Designing a minibinder against a HicB-like antitoxin

Let's begin with a phenylalanine. It sits on a strand of our target, a bacterial protein containing a HicB-like antitoxin domain, at a site that mixes aromatic rings with acidic side chains. Our binder is a helical protein of 92 residues. Every complex here is a computed model, and every binding outcome is a prediction drawn from those models.

The target, possibly one domain of the full protein: MRKIDLKIAIWKEGKYYVAQCLNVDISSFGKTKKEALENLDEALALYFEDAKAEKVSKIEKPELVNISLKYA

The starting binder: DEELERLLEELRSAESNRRFVRIAVELLEAIKEKIDELGLEDLKNIFNYQSRFIRYLLRRVEESDDEDRIRKARREITRRLARLVRMVPENQ

Predicted complex (target, then binder):
């Protein structure tokens, strides 16, 4: 069994936590951070059962930055 | 919501993969319509994230020749749709 290094971002949308894998377009959610991550782990496990034909994007040193968009 | 709960029950009892896919798509559309109707802006993003993965799994149900992979995909689709139904305010 091979280990895959995945980068996960977590944030809130209203009263729910969203956990998004950055390497593949898969997310999950939950009322707690732990729940969101557990649900994401289940989804990723299912996804990678079939991912033999898909390439996993490598993401190095992800950063969060603030950008202020200015309108007229 | 009685309509969303009915569709979820139909999904759980779908005997064929084709019927399962049709009901799942109908349920996704009904959930989106409720979110839009009730103005649940915070749920729109969550719904969109889940819809993308659910639609990916639906293609697996349509295209796979592996019964075990189909069964797992249908279970995960159903679980995710059930969670989305519970997020609509009329169901806690």
């Amino acid at each position: 069994m091979r280990k895959i290094d995945l980068k996960i971002a977590i944030w809130k949308e209203g009263k729910y936590y969203v956990a998004q894998c950055l390497n593949v377009d898969i997310s999950s959610f939950g009322k707690t951070k732990k729940e969101a991550l557990e649900n994401l782990d289940e989804a990723l496990a299912l996804y990678f059962e079939d991912a033999k034909a898909e390439k996993v994007s490598k993401i190095e040193k992800p950063e969060l930055v603030n950008i202020s968009l200015k309108y007229a | 919501d009685e309509e969303l709960e009915r569709l979820l029950e139909e999904l759980r009892s779908a005997e064929s993969n084709r019927r399962f896919v049709r009901i799942a798509v109908e349920l996704l559309e009904a959930i989106k319509e409720k979110i839009d109707e009730l103005g649940l802006e915070d749920l729109k993003n969550i719904f969109n994230y889940q819809s993308r993965f659910i639609r990916y799994l639906l293609r697996r149900v349509e295209e796979s020749d592996d019964e075990d992979r189909i069964r797992k995909a249908r279970r995960e689709i159903t679980r995710r749709l059930a969670r989305l139904v519970r997020m609509v305010p009329e169901n806690q």

A script chooses the substitutions, and each round is compared with the parent sequence, the best design so far. At the outset, the model cannot place the binder on the target reliably.

1. We evaluate D42K/F53R/R83L, which is predicted to hurt binding. The binder's third helix trades an acid and an aromatic ring for positive charges, while its fourth loses an arginine. Neither version docks convincingly, so contacts cannot explain the decline, and we keep the parent sequence.

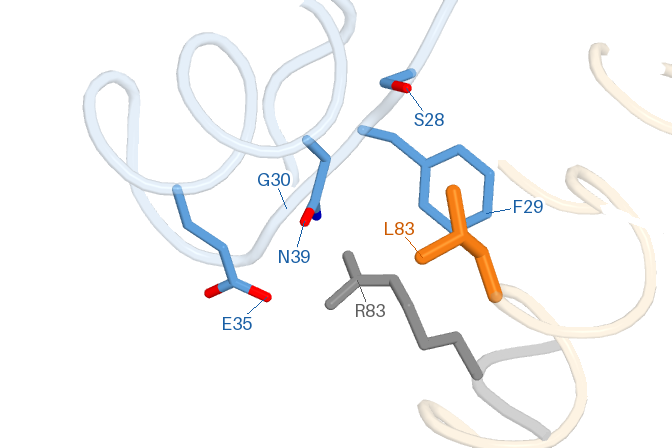
R83L near target Ser28, Phe29, Glu35 and Asn39, with the old side chain in gray, the new one in orange and target residues in blue. Only one of the repeated predictions is pictured each time, with dashes for its possible hydrogen bonds; only those that persist from model to model count as bonds in the text.

2. Predicted binding with Y49S/Q50T holds. Both third-helix side chains shrink, and where we had no dependable placement, binder Ser49 now hydrogen-bonds to target Ser27 and binder Thr50 grazes target Phe29. These contacts bring no clear advantage, and the pair is set aside.

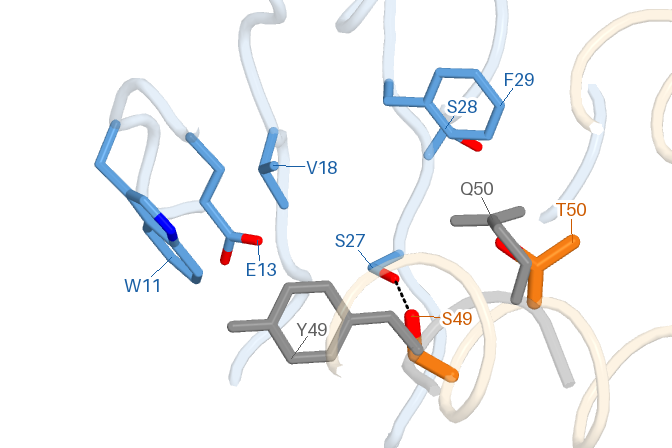
Y49S/Q50T with target Trp11, Glu13, Val18, Ser27, Ser28 and Phe29.

3. Once N45R is made, the modeled interaction stays about level with the parent sequence. A neutral amide on the third helix becomes a long, positive side chain, but the binder's placement remains uncertain. We keep the asparagine.

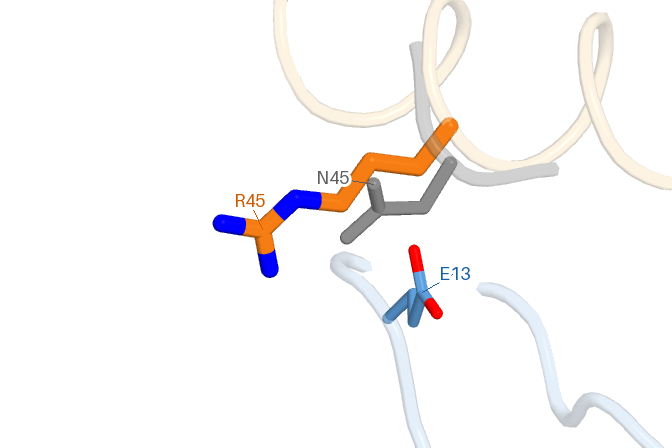
N45R with target Glu13.

4. For L57A/E76M, we expect no real effect on affinity. The binder loses hydrophobic bulk on its third helix and trades an acid for methionine on its fourth. There is still no trustworthy complex to interpret, and neither substitution stays.

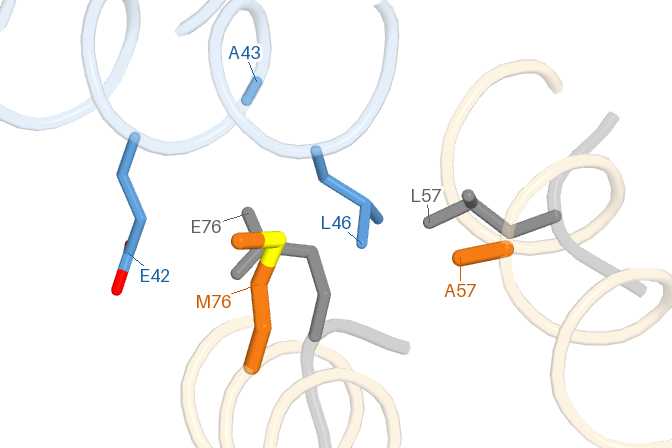
L57A/E76M with target Glu42, Ala43 and Leu46.

5. Next we evaluate E76L, which neither helps nor hurts predicted binding. This time the fourth-helix acid is replaced on its own, again by a hydrophobic residue. That does not settle the docking, so binder Glu76 remains.

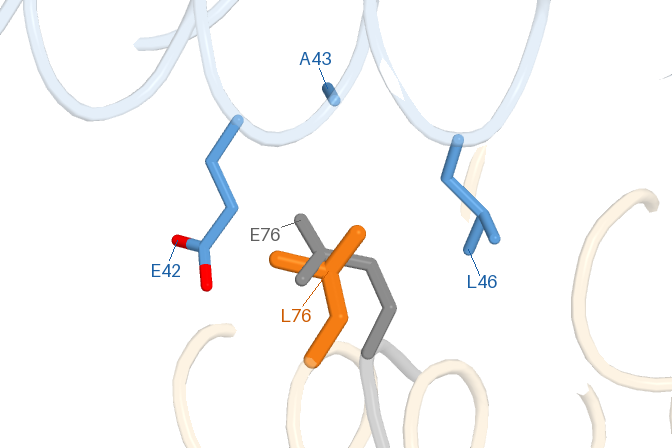
E76L with target Glu42, Ala43 and Leu46.

6. Predicted binding with L43M/L57P/R80K worsens, and we discard the set. Proline well inside the third helix could break its backbone hydrogen bonding, which makes it a plausible culprit. With three substitutions and no reliable placement before or after, that is only an inference.

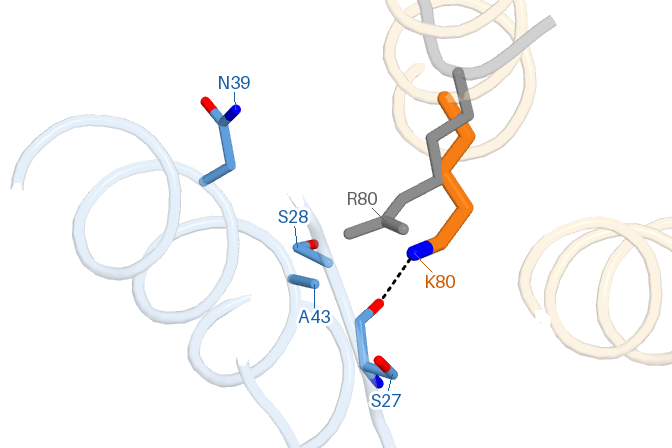
R80K with target Ser27, Ser28, Asn39 and Ala43.

7. Once L43M is made alone, the modeled interaction is preserved. Binder Leu43 had no dependable position against the target, and the more flexible methionine finds no lasting partner. This points toward the other two substitutions as the trouble in round 6. The parent sequence stands.

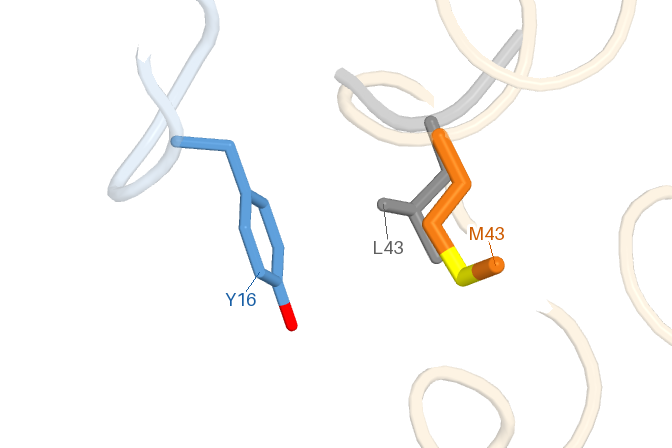
L43M with target Tyr16.

8. The expected effect of Y49I/R69E/R83H on affinity is detrimental. The third helix loses an aromatic ring, and the fourth loses two arginines while gaining an acid. A more negative binder may suit this acidic site poorly, but neither complex is certain enough to tell us. We drop all three.

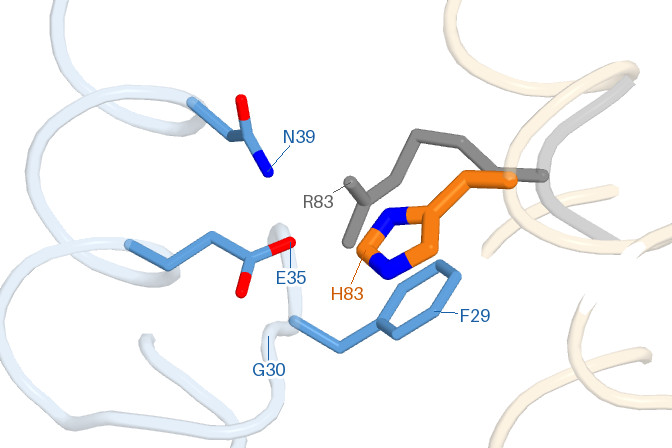
R83H with target Phe29, Gly30, Glu35 and Asn39.

9. We evaluate R52D, which leaves predicted binding about where it was. It reverses a charge on the third helix, and the aspartate makes no persistent contact with the target. Since the arginine had no reliable placement either, we learn little, and we leave it unchanged.

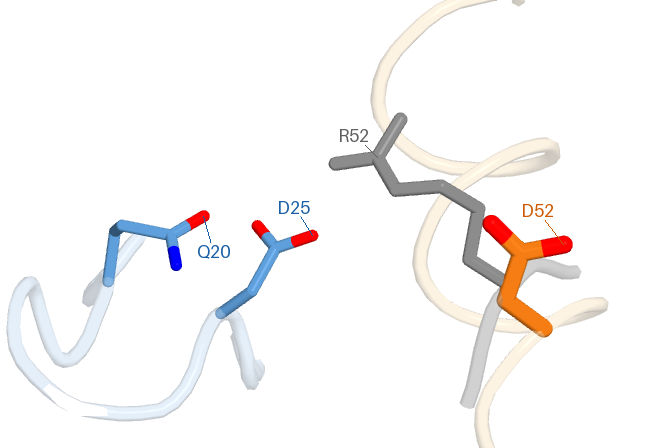
R52D with target Gln20 and Asp25.

10. Predicted binding with D42A/Y49R improves greatly. The binder now takes up a definite position, with its Arg49 forming a salt bridge to target Glu13 and its Ala42 brushing that same strand residue. One reading is that we have removed a repelling acid and supplied a complementary charge, which neither serine nor isoleucine at position 49 could offer. We cannot divide the credit, and both substitutions enter the parent sequence.

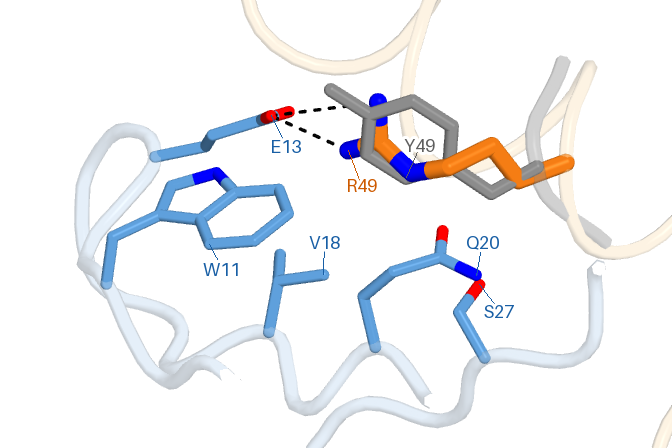
Y49R with target Trp11, Glu13, Val18, Gln20 and Ser27.

11. Once L84E/M87Q is made, the modeled interaction is undermined. On the fourth helix, binder Leu84 rests against target Phe29, and binder Met87 against target Tyr16 and Phe29. The replacements keep those neighbors, and Gln87 even adds a hydrogen bond to Tyr16, though the binder loses hydrogen bonds to target Lys15 and Asn39. Burying polar groups against aromatic rings probably costs more than it returns. We keep leucine and methionine.

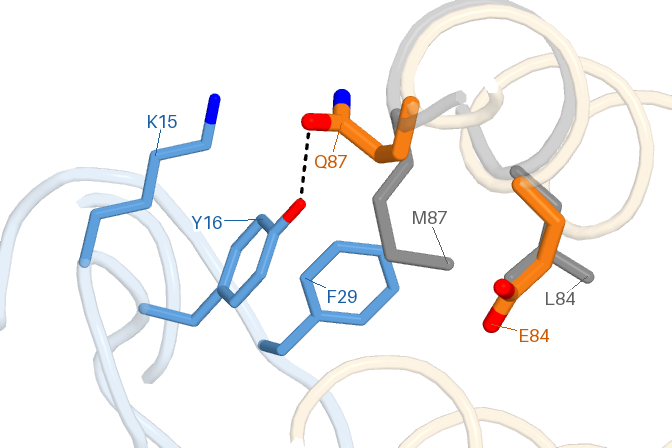
L84E/M87Q with target Lys15, Tyr16 and Phe29.

12. The expected effect of A42R/R52Q/M87R on affinity is strongly detrimental. Binder residue 42 shifts from grazing target Glu13 to leaning on target Gly14, and binder residue 52 gives up its salt bridge with target Asp25. Binder Arg87 keeps the aromatic neighbors, touches target Lys31 and pairs with target Glu35, while binder Arg80 loses its hydrogen bond to the target's Asn39 backbone. The lost salt bridge and a charge on the aromatic patch are both suspects, and we reject the set.

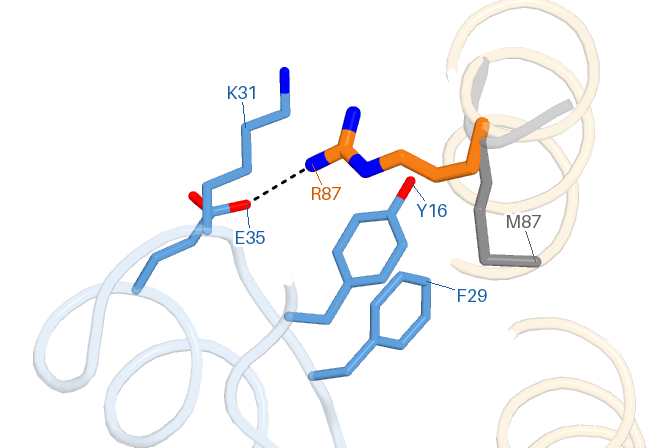
M87R with target Tyr16, Phe29, Lys31 and Glu35.

13. We evaluate R69E/K72Y/R79K, which is predicted to hurt binding badly. In the parent sequence, fourth-helix Arg69, Lys72 and Arg79 form salt bridges with target Asp50, Glu49 and Glu42, respectively, and Lys72 also lies against target Leu46. The variant can no longer be placed reliably. Putting an acid beside Asp50 while removing the partner of Glu49 probably spoils the charge match, though no substitution is isolated. None is kept.

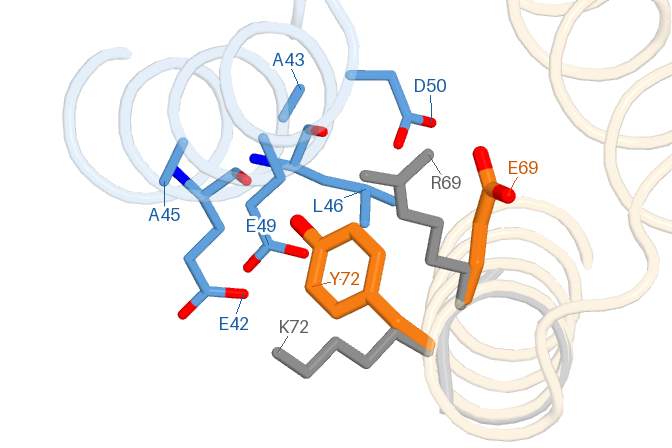
R69E/K72Y, laid onto the earlier design's pose, with target Glu42, Leu46, Glu49 and Asp50.

14. Predicted binding with R69L improves, and we carry it forward. Binder Leu69 still touches target Asp50, but the arginine's salt bridge is gone. Elsewhere, binder Tyr56 gains a hydrogen bond to Asp50 and binder Arg60 meets target Lys52, while binder Arg80 lets go of the target's Asn39 backbone. Perhaps the shorter, neutral side chain lets this end of the interface settle, without the repulsion a glutamate would bring.

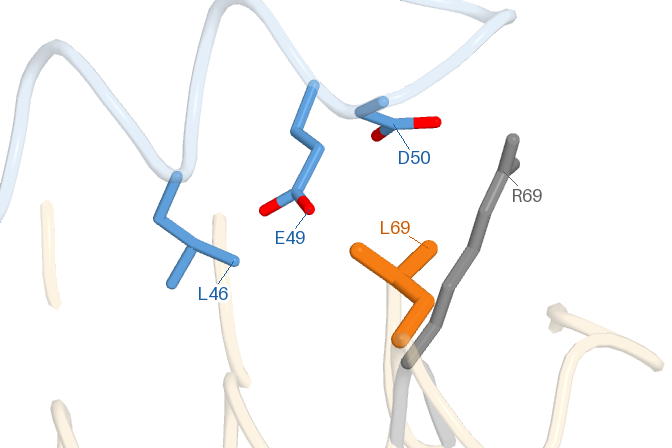
R69L with target Leu46, Glu49 and Asp50.

15. Once L69K/R80M is made, the modeled interaction is about equal to that of the parent sequence. Binder Lys69 restores a salt bridge to target Asp50, while binder Met80 forfeits the arginine's hydrogen bonds to target Ser28 and the Ser27 backbone. Binder Arg60 also moves from target Lys52 to the backbone of target Leu46. These changes may cancel, or each may matter little. We keep Leu69 and Arg80.

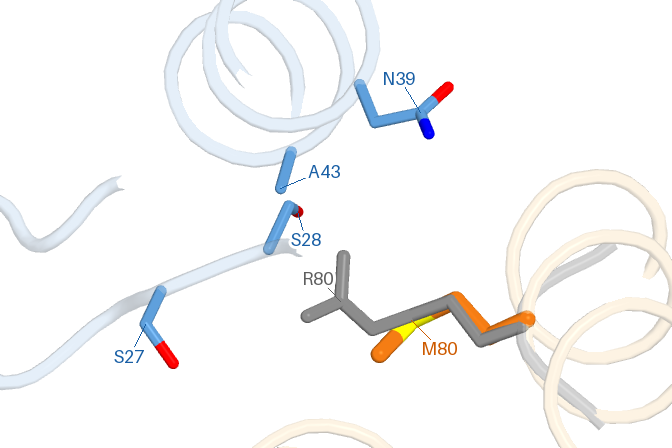
R80M with target Ser27, Ser28, Asn39 and Ala43.

16. The expected effect of L57H/E90R on affinity is severely detrimental. Before the change, binder Leu57 sits against target Leu46, and binder Glu90 pairs with target Lys31 and hydrogen-bonds to target Tyr16 and, through backbone, Lys15. Afterward, we have no credible docking. Either a polar ring at a hydrophobic contact or a positive charge facing lysines could be responsible, and we discard both.

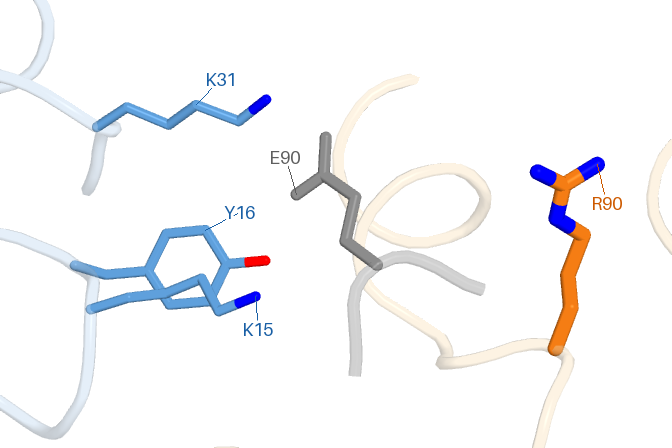
E90R, laid onto the earlier design's pose, with target Lys15, Tyr16 and Lys31.

17. We evaluate R52K, which neither helps nor hurts predicted binding. The binder's lysine keeps the salt bridge with Asp25 on a target loop, and binder Arg83 picks one up with target Glu42. Either positive side chain seems adequate here, and Arg52 stays.

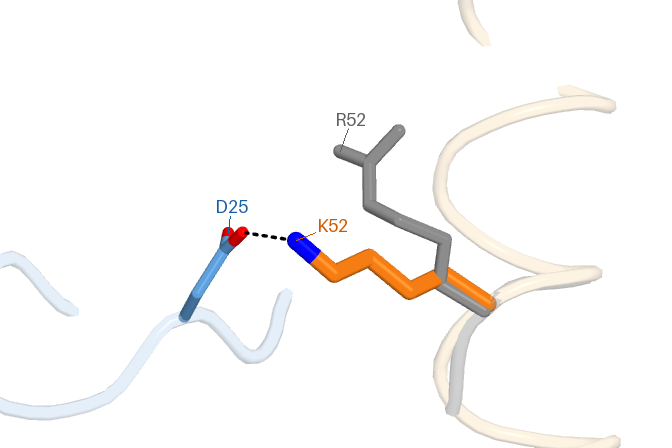
R52K with target Asp25.

18. Predicted binding with E15R/E41P/L81A improves, and all three are adopted. These binder positions lie in a loop, at the start of the third helix and in the fourth helix, and none holds a contact with the target before or after. Yet binder Ala42 and Asn45 now engage target Glu13 as binder Ile46 leaves it, and binder Arg49 settles against target Ser27. The effect is presumably indirect, perhaps through overall charge or helix positioning, since proline is tolerated at the start of a helix.

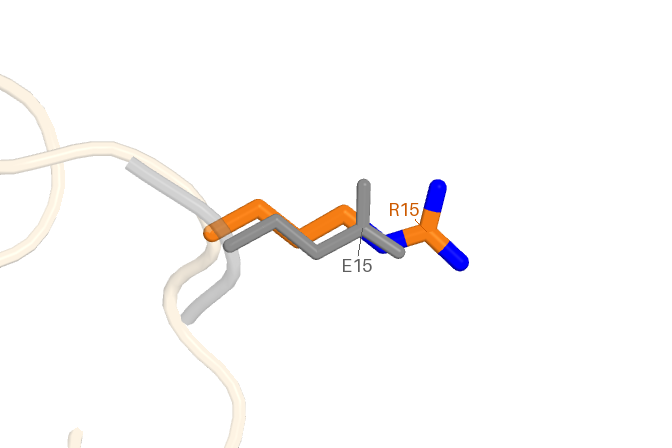
E15R, with no target residue close enough to be drawn.

That gives us our best design, carrying E15R/E41P/D42A/Y49R/R69L/L81A. Its modeled interface is well defined, and it is predicted to bind far better than the starting binder.

The final sequence: DEELERLLEELRSARSNRRFVRIAVELLEAIKEKIDELGLPALKNIFNRQSRFIRYLLRRVEESDDEDLIRKARREITRRAARLVRMVPENQ

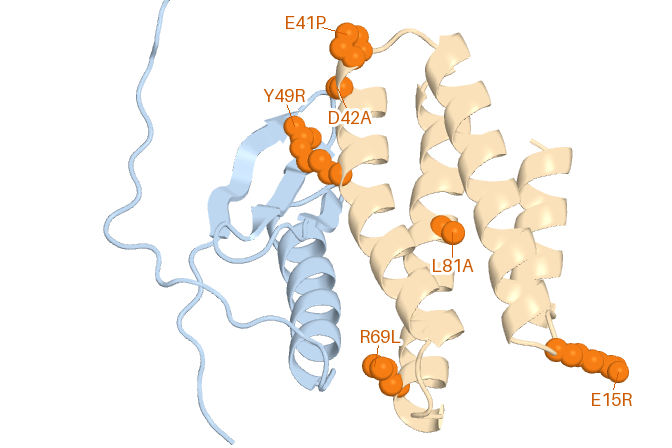
The whole final complex, with the target in pale blue, the binder in pale orange and side chains that differ from the start as orange spheres.

So what does this target want? The predictions favor a hydrophobic center, presented by the binder's third and fourth helices. Binder Leu43, Ile46, Leu84 and Met87 cover the patch formed by target Tyr16, Val18 and our opening phenylalanine, Phe29. Next to it, binder Phe53, Tyr56 and Leu57 meet a surface that includes target Ile26, Ala43, Leu46 and Tyr47. Binder Gln50 and Arg80 supply hydrogen bonds along the target strand at Ser27 and Ser28.

Around that center, the predictions favor matched charges. They point to binder Arg49 with a small, neutral residue 42 beside target Glu13, and arginine or lysine at binder position 52 for target Asp25. Binder Arg60, Lys72 and Arg79 answer target Asp50, Glu49 and Glu42, while binder Glu90 answers target Lys31. At binder position 69, leucine is preferred to arginine, so a salt bridge is not always the better choice.

The models discourage polar or charged replacements at binder positions 57, 84 and 87, proline deep in the third helix, an acid at 69 and a positive charge at 90. Those warnings all come from combined substitutions, so take them as likely liabilities that still need testing one at a time.